The target was the flagellar assembly factor FliW from Bacilli.

Target sequence: MKLRTKHLGEVEVEESAIYTFEQGLPAFEEETSFVLLPFSSDDTFWMLQSMRTPKLALVIADPFVFFPDYRVELTDVVIEQLAIEKEEDVAIFSVLTLQEPFTNTTANLQAPIVLNAAEKKGKQMVGTDTAFKTKHPLFPRDQKQAATEAKGGSSC

Starting nanobody, numbered sequentially along the chain: QVQLQESGGGLVQPGSSLRLSCAASGFTFDEYFMHWVRQAPGKGPEWVSIISDDSDIINYATSVKGRFSISRDNPSKTLYLQMNSLRPEDSAVYYCARDSYPFIVLYFWDGDFEYRGQGTQVTVSS

Backbone model:
């Protein structure tokens, strides 16, 4: 099917990429249908796009790529709400706050997006571990220098 | 520099109305979604309302829906909150806040908006 989006124009969406957020998102509790769209060629960055509202989208990323010590404990309530039967069906994403330059971008580790890929359900949950905040830099200072001097360039 | 300045708070009786204003400068106001958030003494921040860049999307927290009305005037770079039927539990410092550009970032449980003003006090005496 075709979908109009503010940020990517008109896109073709697969039904298998559509997730039901039965409780919506914070501030958008009536937005219950989102599609997961690729935002980068290497599957690191994604866009969570409202099926109803072209202007409503979040950029999300796999937090475990950037934060190896990150941990998410799903409560029994979340497991029930998402109908989670197998750990392998769970996908965890962090919502990004994009910055200019991109190397200043931060991730929300306090309130991840949790998806059940088998049942196509999702929600944003709030973790209880106070070590994880809403604005963690994706790129530490060392990695920022490496990211801006990509291997395709002449110097590194 | 992004600047947001709230005004219009005061001391009122229950059932009264107030209209808050937020003057914005230092950014392209008509490109951003805007929020109202509030914080009562000794409590964490509470999200109140959101309005889209051209006002075609408007949402409210359940606690204020039907009583509060958010609006904006893009030419004057001003955000408003009309508060009707005020209750003692509405007493708080009210802040306007800018959402992120170009994508919306929705996280309100810790009140950590990148840009918000100094706030305006609303006190509803009972």
């Amino acid at each position: 099917m075709k979908l109009r989006t503010k940020h990517l124009g008109e896109v073709e969406v697969e039904e298998s990429a559509i997730y039901t957020f039965e409780q919506g998102l914070p501030a958008f509790e009536e937005e219950t249908s989102f599609v997961l769209l690729p935002f980068s060629s290497d599957d690191t960055f994604w866009m969570l796009q409202s099926m109803r509202t072209p202007k409503l989208a979040l950029v999300i990323a796999d937090p475990f790529v950037f934060f190896p010590d990150y941990r998410v404990e799903l409560t029994d309530v979340v497991i029930e709400q998402l109908a989670i039967e197998k750990e392998e069906d769970v996908a965890i994403f962090s919502v990004l706050t994009l910055q200019e330059p991109f190397t200043n971008t931060t991730a929300n580790l306090q309130a991840p997006i949790v998806l059940n890929a088998a049942e196509k359900k999702g929600k944003q949950m709030v973790g209880t571990d106070t070590a994880f905040k809403t604005k963690h830099p994706l790129f530490p200072r060392d990695q920022k220098q490496a990211a801006t001097e990509a291997k395709g360039g002449s110097s590194c | 520099q992004v600047q947001l300045q709230e005004s219009g708070g005061g001391l009122v009786q229950p059932g009264s109305s107030l209209r808050l204003s937020c003057a914005a400068s230092g950014f392209t106001f008509d490109e951003y979604f805007m929020h109202w958030v509030r914080q009562a003494p000794g409590k964490g921040p509470e999200w109140v309302s959101i309005i889209s860049d051209d006002s075609d999307i408007i949402n409210y927290a359940t606690s204020v829906k039907g009583r509060f009305s958010i609006s904006r005037d893009n030419p004057s770079k001003t955000l408003y909150l009309q508060m009707n039927s005020l209750r003692p539990e509405d007493s708080a410092v009210y802040y306007c806040a800018r959402d992120s550009y170009p994508f919306i970032v929705l996280y309100f449980w810790d009140g950590d908006f990148e840009y918000r003003g100094q706030g305006t006090q609303v006190t509803v005496s009972s």

Every structure and every verdict on binding here came from a computed prediction of the interface, not from measurement.

The first mutant combined Ser52→Phe in CDR2 with Tyr107→Asp and Phe108→Pro in CDR3, and was predicted to be beneficial. Ser52 had made no stable contact, whereas Phe52 lay against FliW's Phe28 and Lys55. The pose shifted, and position 107 left the target's Thr134 and Lys135 to meet its Val95 and hydrogen-bond to its Asn108 and Gln124. Pro108 stayed on FliW's Pro26 and traded Ala27 for Phe28. No single substitution could be credited, and all three entered the baseline.

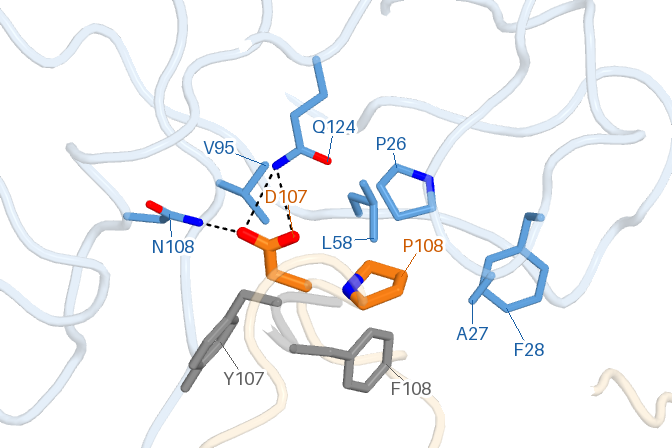
Tyr107→Asp and Phe108→Pro near FliW's Pro26, Phe28, Asn108 and Gln124, with the old binder laid onto the new pose, old side chains gray, new ones orange and target residues blue. The close-ups each come from a single predicted structure, whose polar contacts are dashed; the text follows the consensus of the predictions, so the two can differ.

Together, Asp54→Tyr, Pro108→Tyr and Tyr115→Ser were predicted to be strongly deleterious. Tyr108 gained a hydrogen bond to the backbone of FliW's Pro26, but CDR2 lost Asp54's salt bridge to target Lys55, and CDR3 lost Tyr115's hydrogen bond to target Gln99. Those losses probably outweighed the gain.

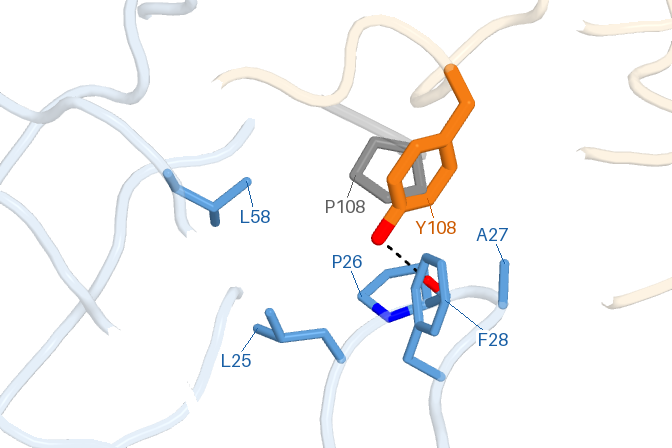
Pro108→Tyr beside FliW's Pro26, Ala27 and Phe28.

Trp109→Leu, in CDR3, was predicted to be neutral and was not kept. Leucine still covered the target's Pro26 and Ala111, reaching Gln124 instead of Val126, so this patch did not seem to need a full indole ring.

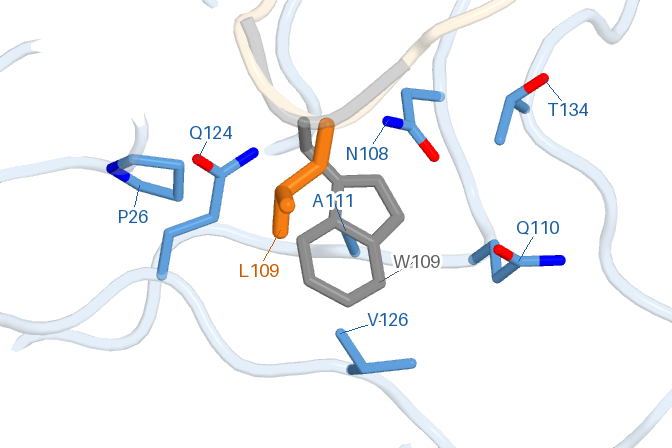
Trp109→Leu among target residues Pro26, Ala111, Gln124 and Val126.

For Asp54→Ala with Asn59→Leu and Glu114→Gln, the prediction was strongly deleterious. Ala54 could not form the salt bridge to FliW's Lys55, and Leu59 exchanged a hydrogen bond to the backbone of target Ala27 for contact with the adjacent Phe28. Gln114 hydrogen-bonded to the backbone of FliW's Glu100 rather than to Gln99. Losing two polar anchors in CDR2 was a plausible cause.

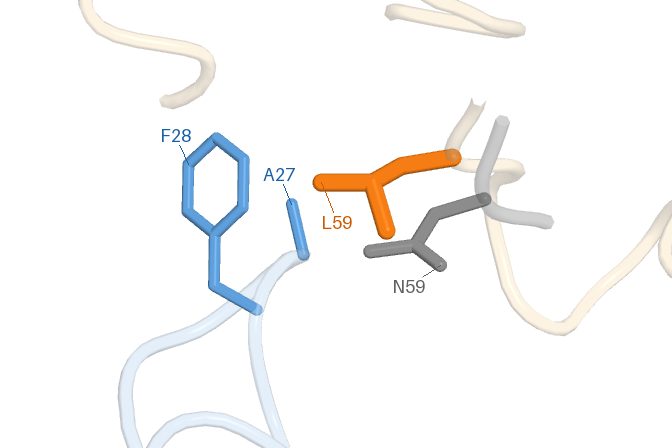
Asn59→Leu next to FliW's Ala27 and Phe28.

The mutant carrying Phe52→Trp, Ile57→Pro and Asp107→Glu was also predicted to be strongly deleterious. In the baseline, Phe52 met FliW's Phe28 and Lys55, Ile57 its Thr53, and Asp107 its Val95, Asn108 and Gln124. The mutant could not be placed reliably on the target, leaving no contacts to explain the result.

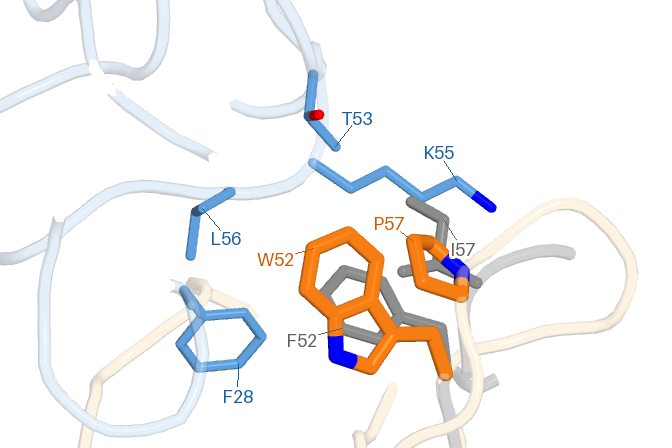
Phe52→Trp and Ile57→Pro with target residues Phe28, Thr53 and Lys55.

Ile104→Leu, in CDR3, was predicted to be beneficial and joined the baseline. Leucine kept isoleucine's contacts with FliW's His7 and Leu98 and added Val59. The two side chains are the same size, so moving the branch one carbon outward probably gave a better fit to this largely hydrophobic patch.

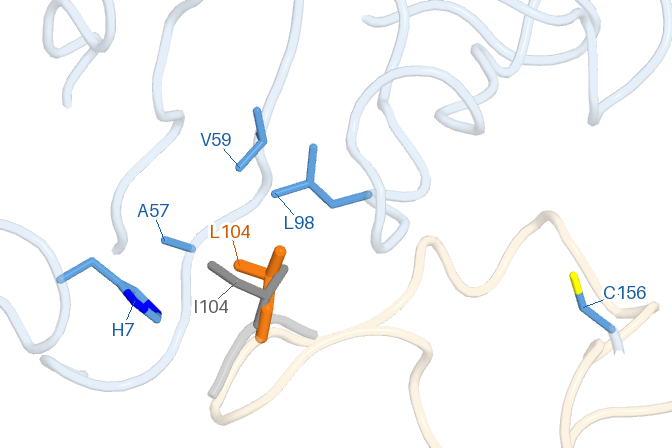
Ile104→Leu near the target's His7, Val59 and Leu98.

Leu106→Asp was predicted to be strongly beneficial and was carried forward too. Leucine had rested on FliW's Thr97, while aspartate only grazed Thr97 and Leu58. Nearby, binder Ser100 lost its hydrogen bond to the backbone of target Leu98, and Leu104 and Val105 came off the target's His7 and Leu56, respectively. The contacts did not explain the gain.

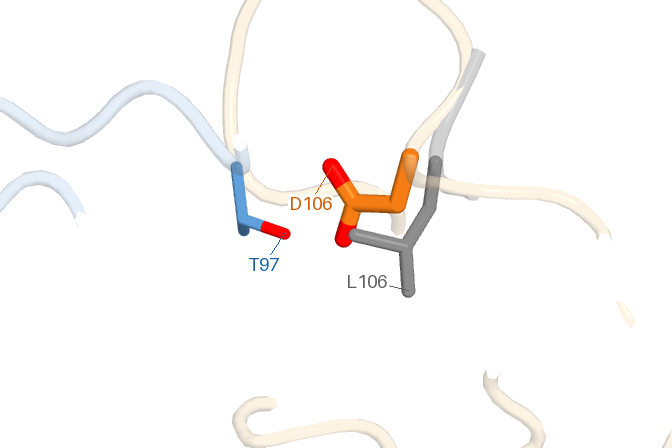
Leu106→Asp beside FliW's Thr97.

A strongly deleterious prediction followed for Ile57→Ser, Leu104→Asn and Val105→Phe. Ser57 hardly reached FliW's Thr53, and Asn104 only brushed its Val59 and Leu98. The bulkier Phe105 spread from target Phe28 onto Leu56 and Leu58, while binder Pro108 lost target Pro26 and Phe28. Poorer hydrophobic packing and crowding of the loop may both have contributed.

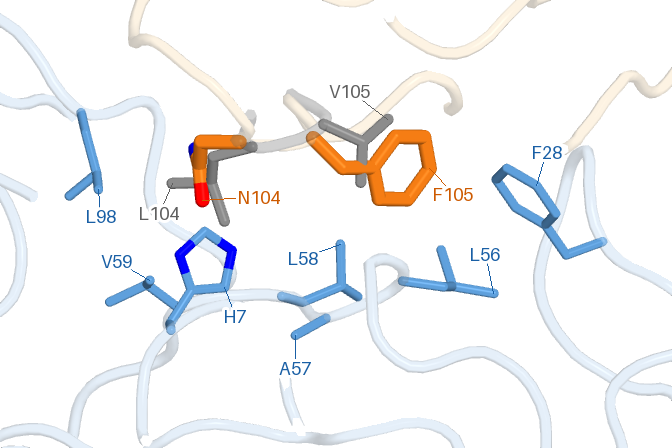
Val105→Phe and Leu104→Asn with FliW's Phe28, Leu56, Leu58, Val59 and Leu98.

Ile57→Val, Pro108→Ala and Asp110→Asn were jointly predicted to be neutral, and the baseline stood. Val57 loosened from FliW's Thr53, Ala108 left its Pro26, Phe28 and Leu58, and Asn110 gave up a hydrogen bond to its Thr134 and a salt bridge to its Lys135. New contacts, Phe52 on target Leu56 and Leu104 on target His7, may have compensated, or the lost ones mattered little.

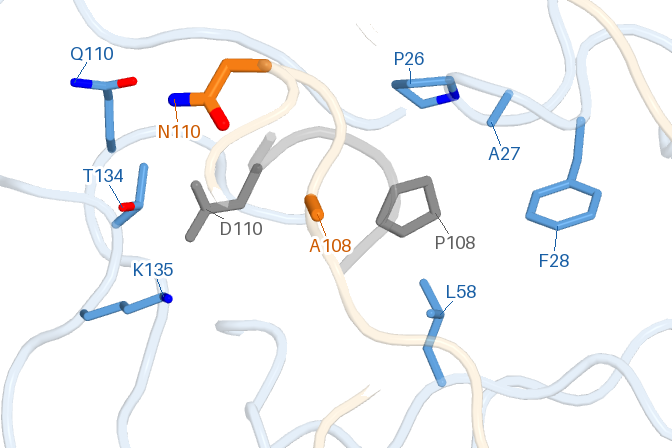
Pro108→Ala and Asp110→Asn near target residues Pro26, Phe28, Thr134 and Lys135.

On its own, Leu104→Asp was predicted to be strongly deleterious. Aspartate still lay against FliW's Val59 and Leu98 and even hydrogen-bonded to the Val59 backbone, while contacts shifted elsewhere in CDR3. One hydrogen bond probably could not repay the cost of stripping water from a carboxylate among nonpolar side chains.

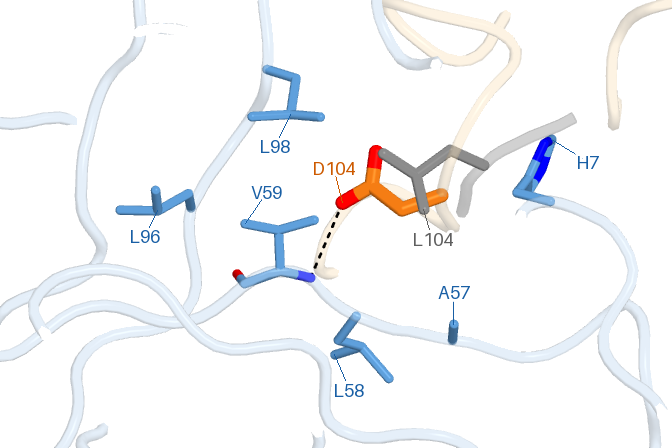
Leu104→Asp among FliW's His7, Val59 and Leu98.

Combining Tyr101→Phe, Val105→Pro and Asp106→Leu was predicted to be deleterious. Phe101 sat on FliW's Leu98 as tyrosine had, Pro105 lost its hold on target Phe28, and Leu106 returned to target Thr97. The result fitted the earlier preference for aspartate at 106, though proline may also have altered the loop.

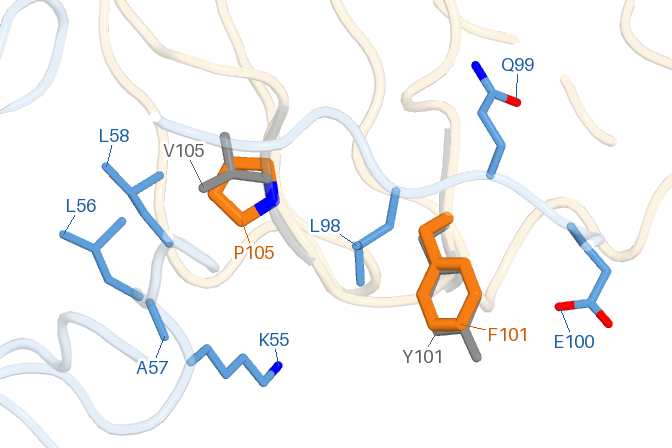
Val105→Pro and Tyr101→Phe alongside the target's Leu56, Ala57, Leu58 and Leu98.

The reversion Phe52→Ser was predicted to be deleterious. Serine could not replace the ring's contacts with FliW's Phe28 and Lys55, and in CDR3, Asp107 and Pro108 lost some packing as well. This isolated one substitution from the first mutant and suggested that Phe52 helped seat the wider interface.

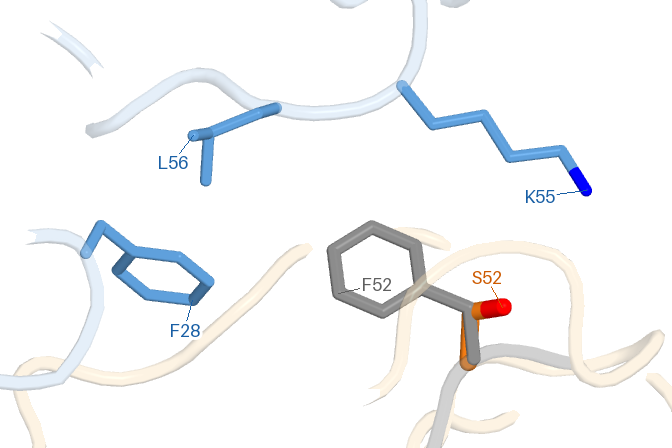
Phe52→Ser by FliW's Phe28, Lys55 and Leu56.

With Asp54→Trp, Pro108→Glu and Asp112→Trp, the predicted effect was strongly deleterious. The salt bridge from position 54 to FliW's Lys55 vanished, as did the backbone hydrogen bond from 112 to its Lys135. Glu108 merely skimmed target Ala27, leaving the nonpolar patch that proline had covered. Removing acids near two lysines while adding one by a hydrophobic surface was probably a poor match.

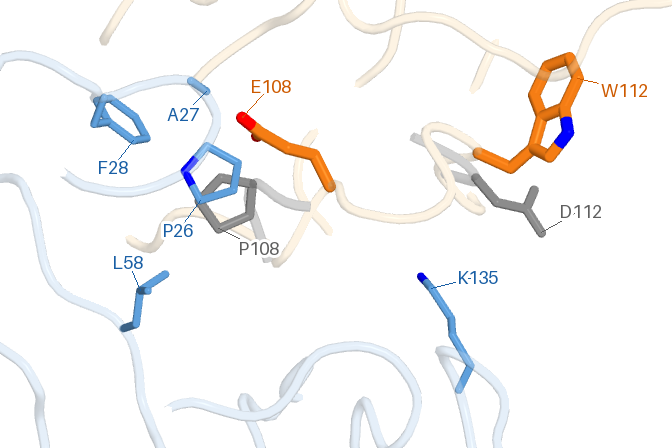
Pro108→Glu and Asp112→Trp with target residues Pro26, Ala27, Phe28 and Lys135.

Another reversion, Asp107→Tyr, was predicted to be deleterious. Tyrosine touched more of FliW, including Pro26, Phe28 and Leu58, and hydrogen-bonded to the Pro26 backbone. However, binder Pro108 lost those same residues, and the hydrogen bonds to target Asn108 and Gln124 disappeared. The ring apparently displaced its neighbour while sacrificing well-placed polar contacts.

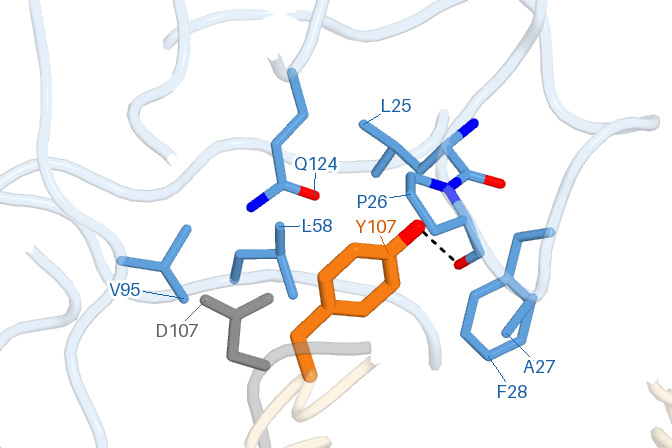
Asp107→Tyr amid FliW's Pro26, Phe28, Leu58, Val95 and Gln124.

Phe52→Gln, Asp54→Leu and Asp110→Asn were predicted to be strongly deleterious as a set. Gln52 kept FliW's Lys55 but lost its Phe28, and the salt bridges from 54 to target Lys55 and from 110 to target Lys135 both broke. Asn110 had already appeared in a neutral mutant, which made the CDR2 substitutions the likelier cause.

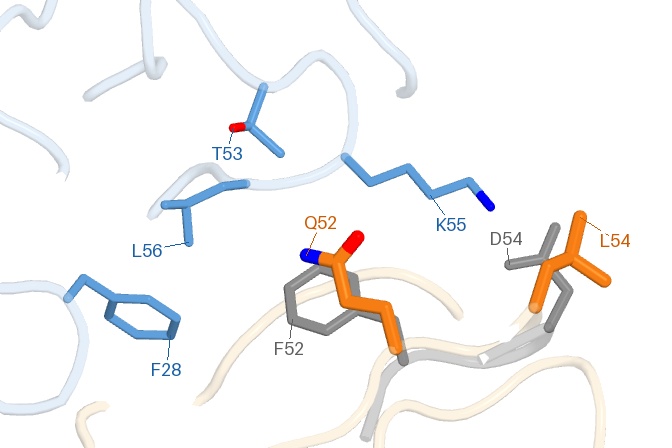
Phe52→Gln and Asp54→Leu near the target's Phe28 and Lys55.

For Phe103→His, in CDR3, the prediction was neutral, and phenylalanine stayed. Both residues leaned on FliW's Lys6 and hydrogen-bonded to its His7 through their own backbone, which probably made the exchange of rings easy to tolerate.

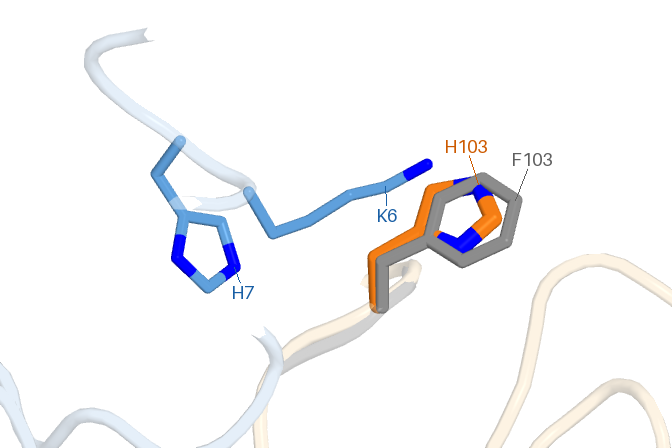
Phe103→His beside FliW's Lys6 and His7.

Trp109→Met was likewise predicted to be neutral and left the baseline unchanged. Like leucine, methionine kept the target's Pro26 and Ala111 and swapped Val126 for Gln124, again suggesting that a smaller hydrophobic side chain sufficed.

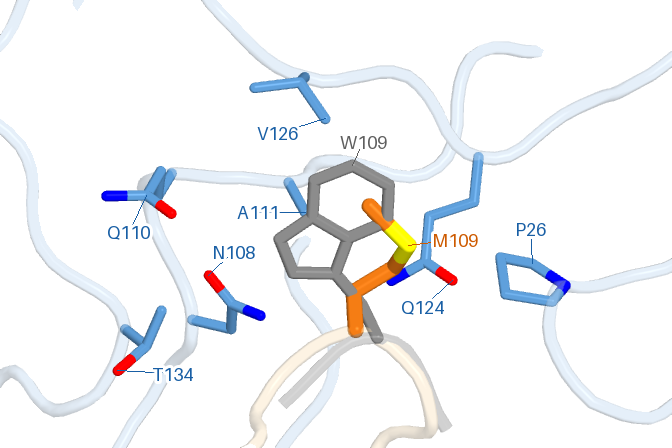
Trp109→Met with target residues Pro26, Ala111, Gln124 and Val126.

The best design overall carried Ser52→Phe, Ile104→Leu, Leu106→Asp, Tyr107→Asp and Phe108→Pro. Together these were predicted to be strongly beneficial relative to the start, and the interface was modelled with confidence.

Final sequence: QVQLQESGGGLVQPGSSLRLSCAASGFTFDEYFMHWVRQAPGKGPEWVSIIFDDSDIINYATSVKGRFSISRDNPSKTLYLQMNSLRPEDSAVYYCARDSYPFLVDDPWDGDFEYRGQGTQVTVSS

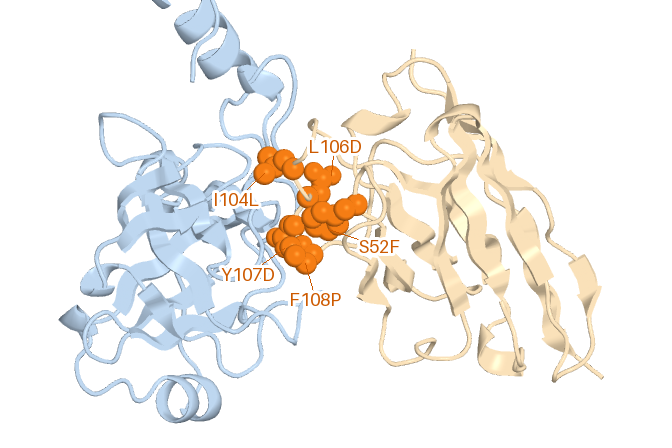
The whole final complex, with FliW pale blue, the nanobody pale orange and the side chains that differ from the start as orange spheres.

In CDR2, the predictions favored a phenyl ring at 52 against FliW's Phe28 and Lys55, with aspartates at 53, 54 and 56 around that lysine and Asn59 bonded to the backbone of target Ala27. Every mutant lacking Asp54 was predicted to be strongly deleterious, although each carried other substitutions too.

In CDR3, they favored leucine at 104 on the target's Val59 and Leu98, aspartate at 107 bonded to its Asn108 and Gln124, and aspartate over leucine at 106, despite scant contact there. Pro108 covered FliW's Pro26, Phe28 and Leu58, though alanine was tolerated in one combination. Binder position 109 accepted tryptophan, leucine or methionine, and 103 accepted phenylalanine or histidine.

The predictions argued against a carboxylate at 104, loss of the ring at 52 and tyrosine at 107, and less certainly against tyrosine or glutamate at 108 and phenylalanine or proline at 105. Extra contacts alone were a poor guide to predicted binding, which generally fared best with nonpolar side chains on FliW's hydrophobic patches and acids facing its Lys55, Asn108 and Gln124.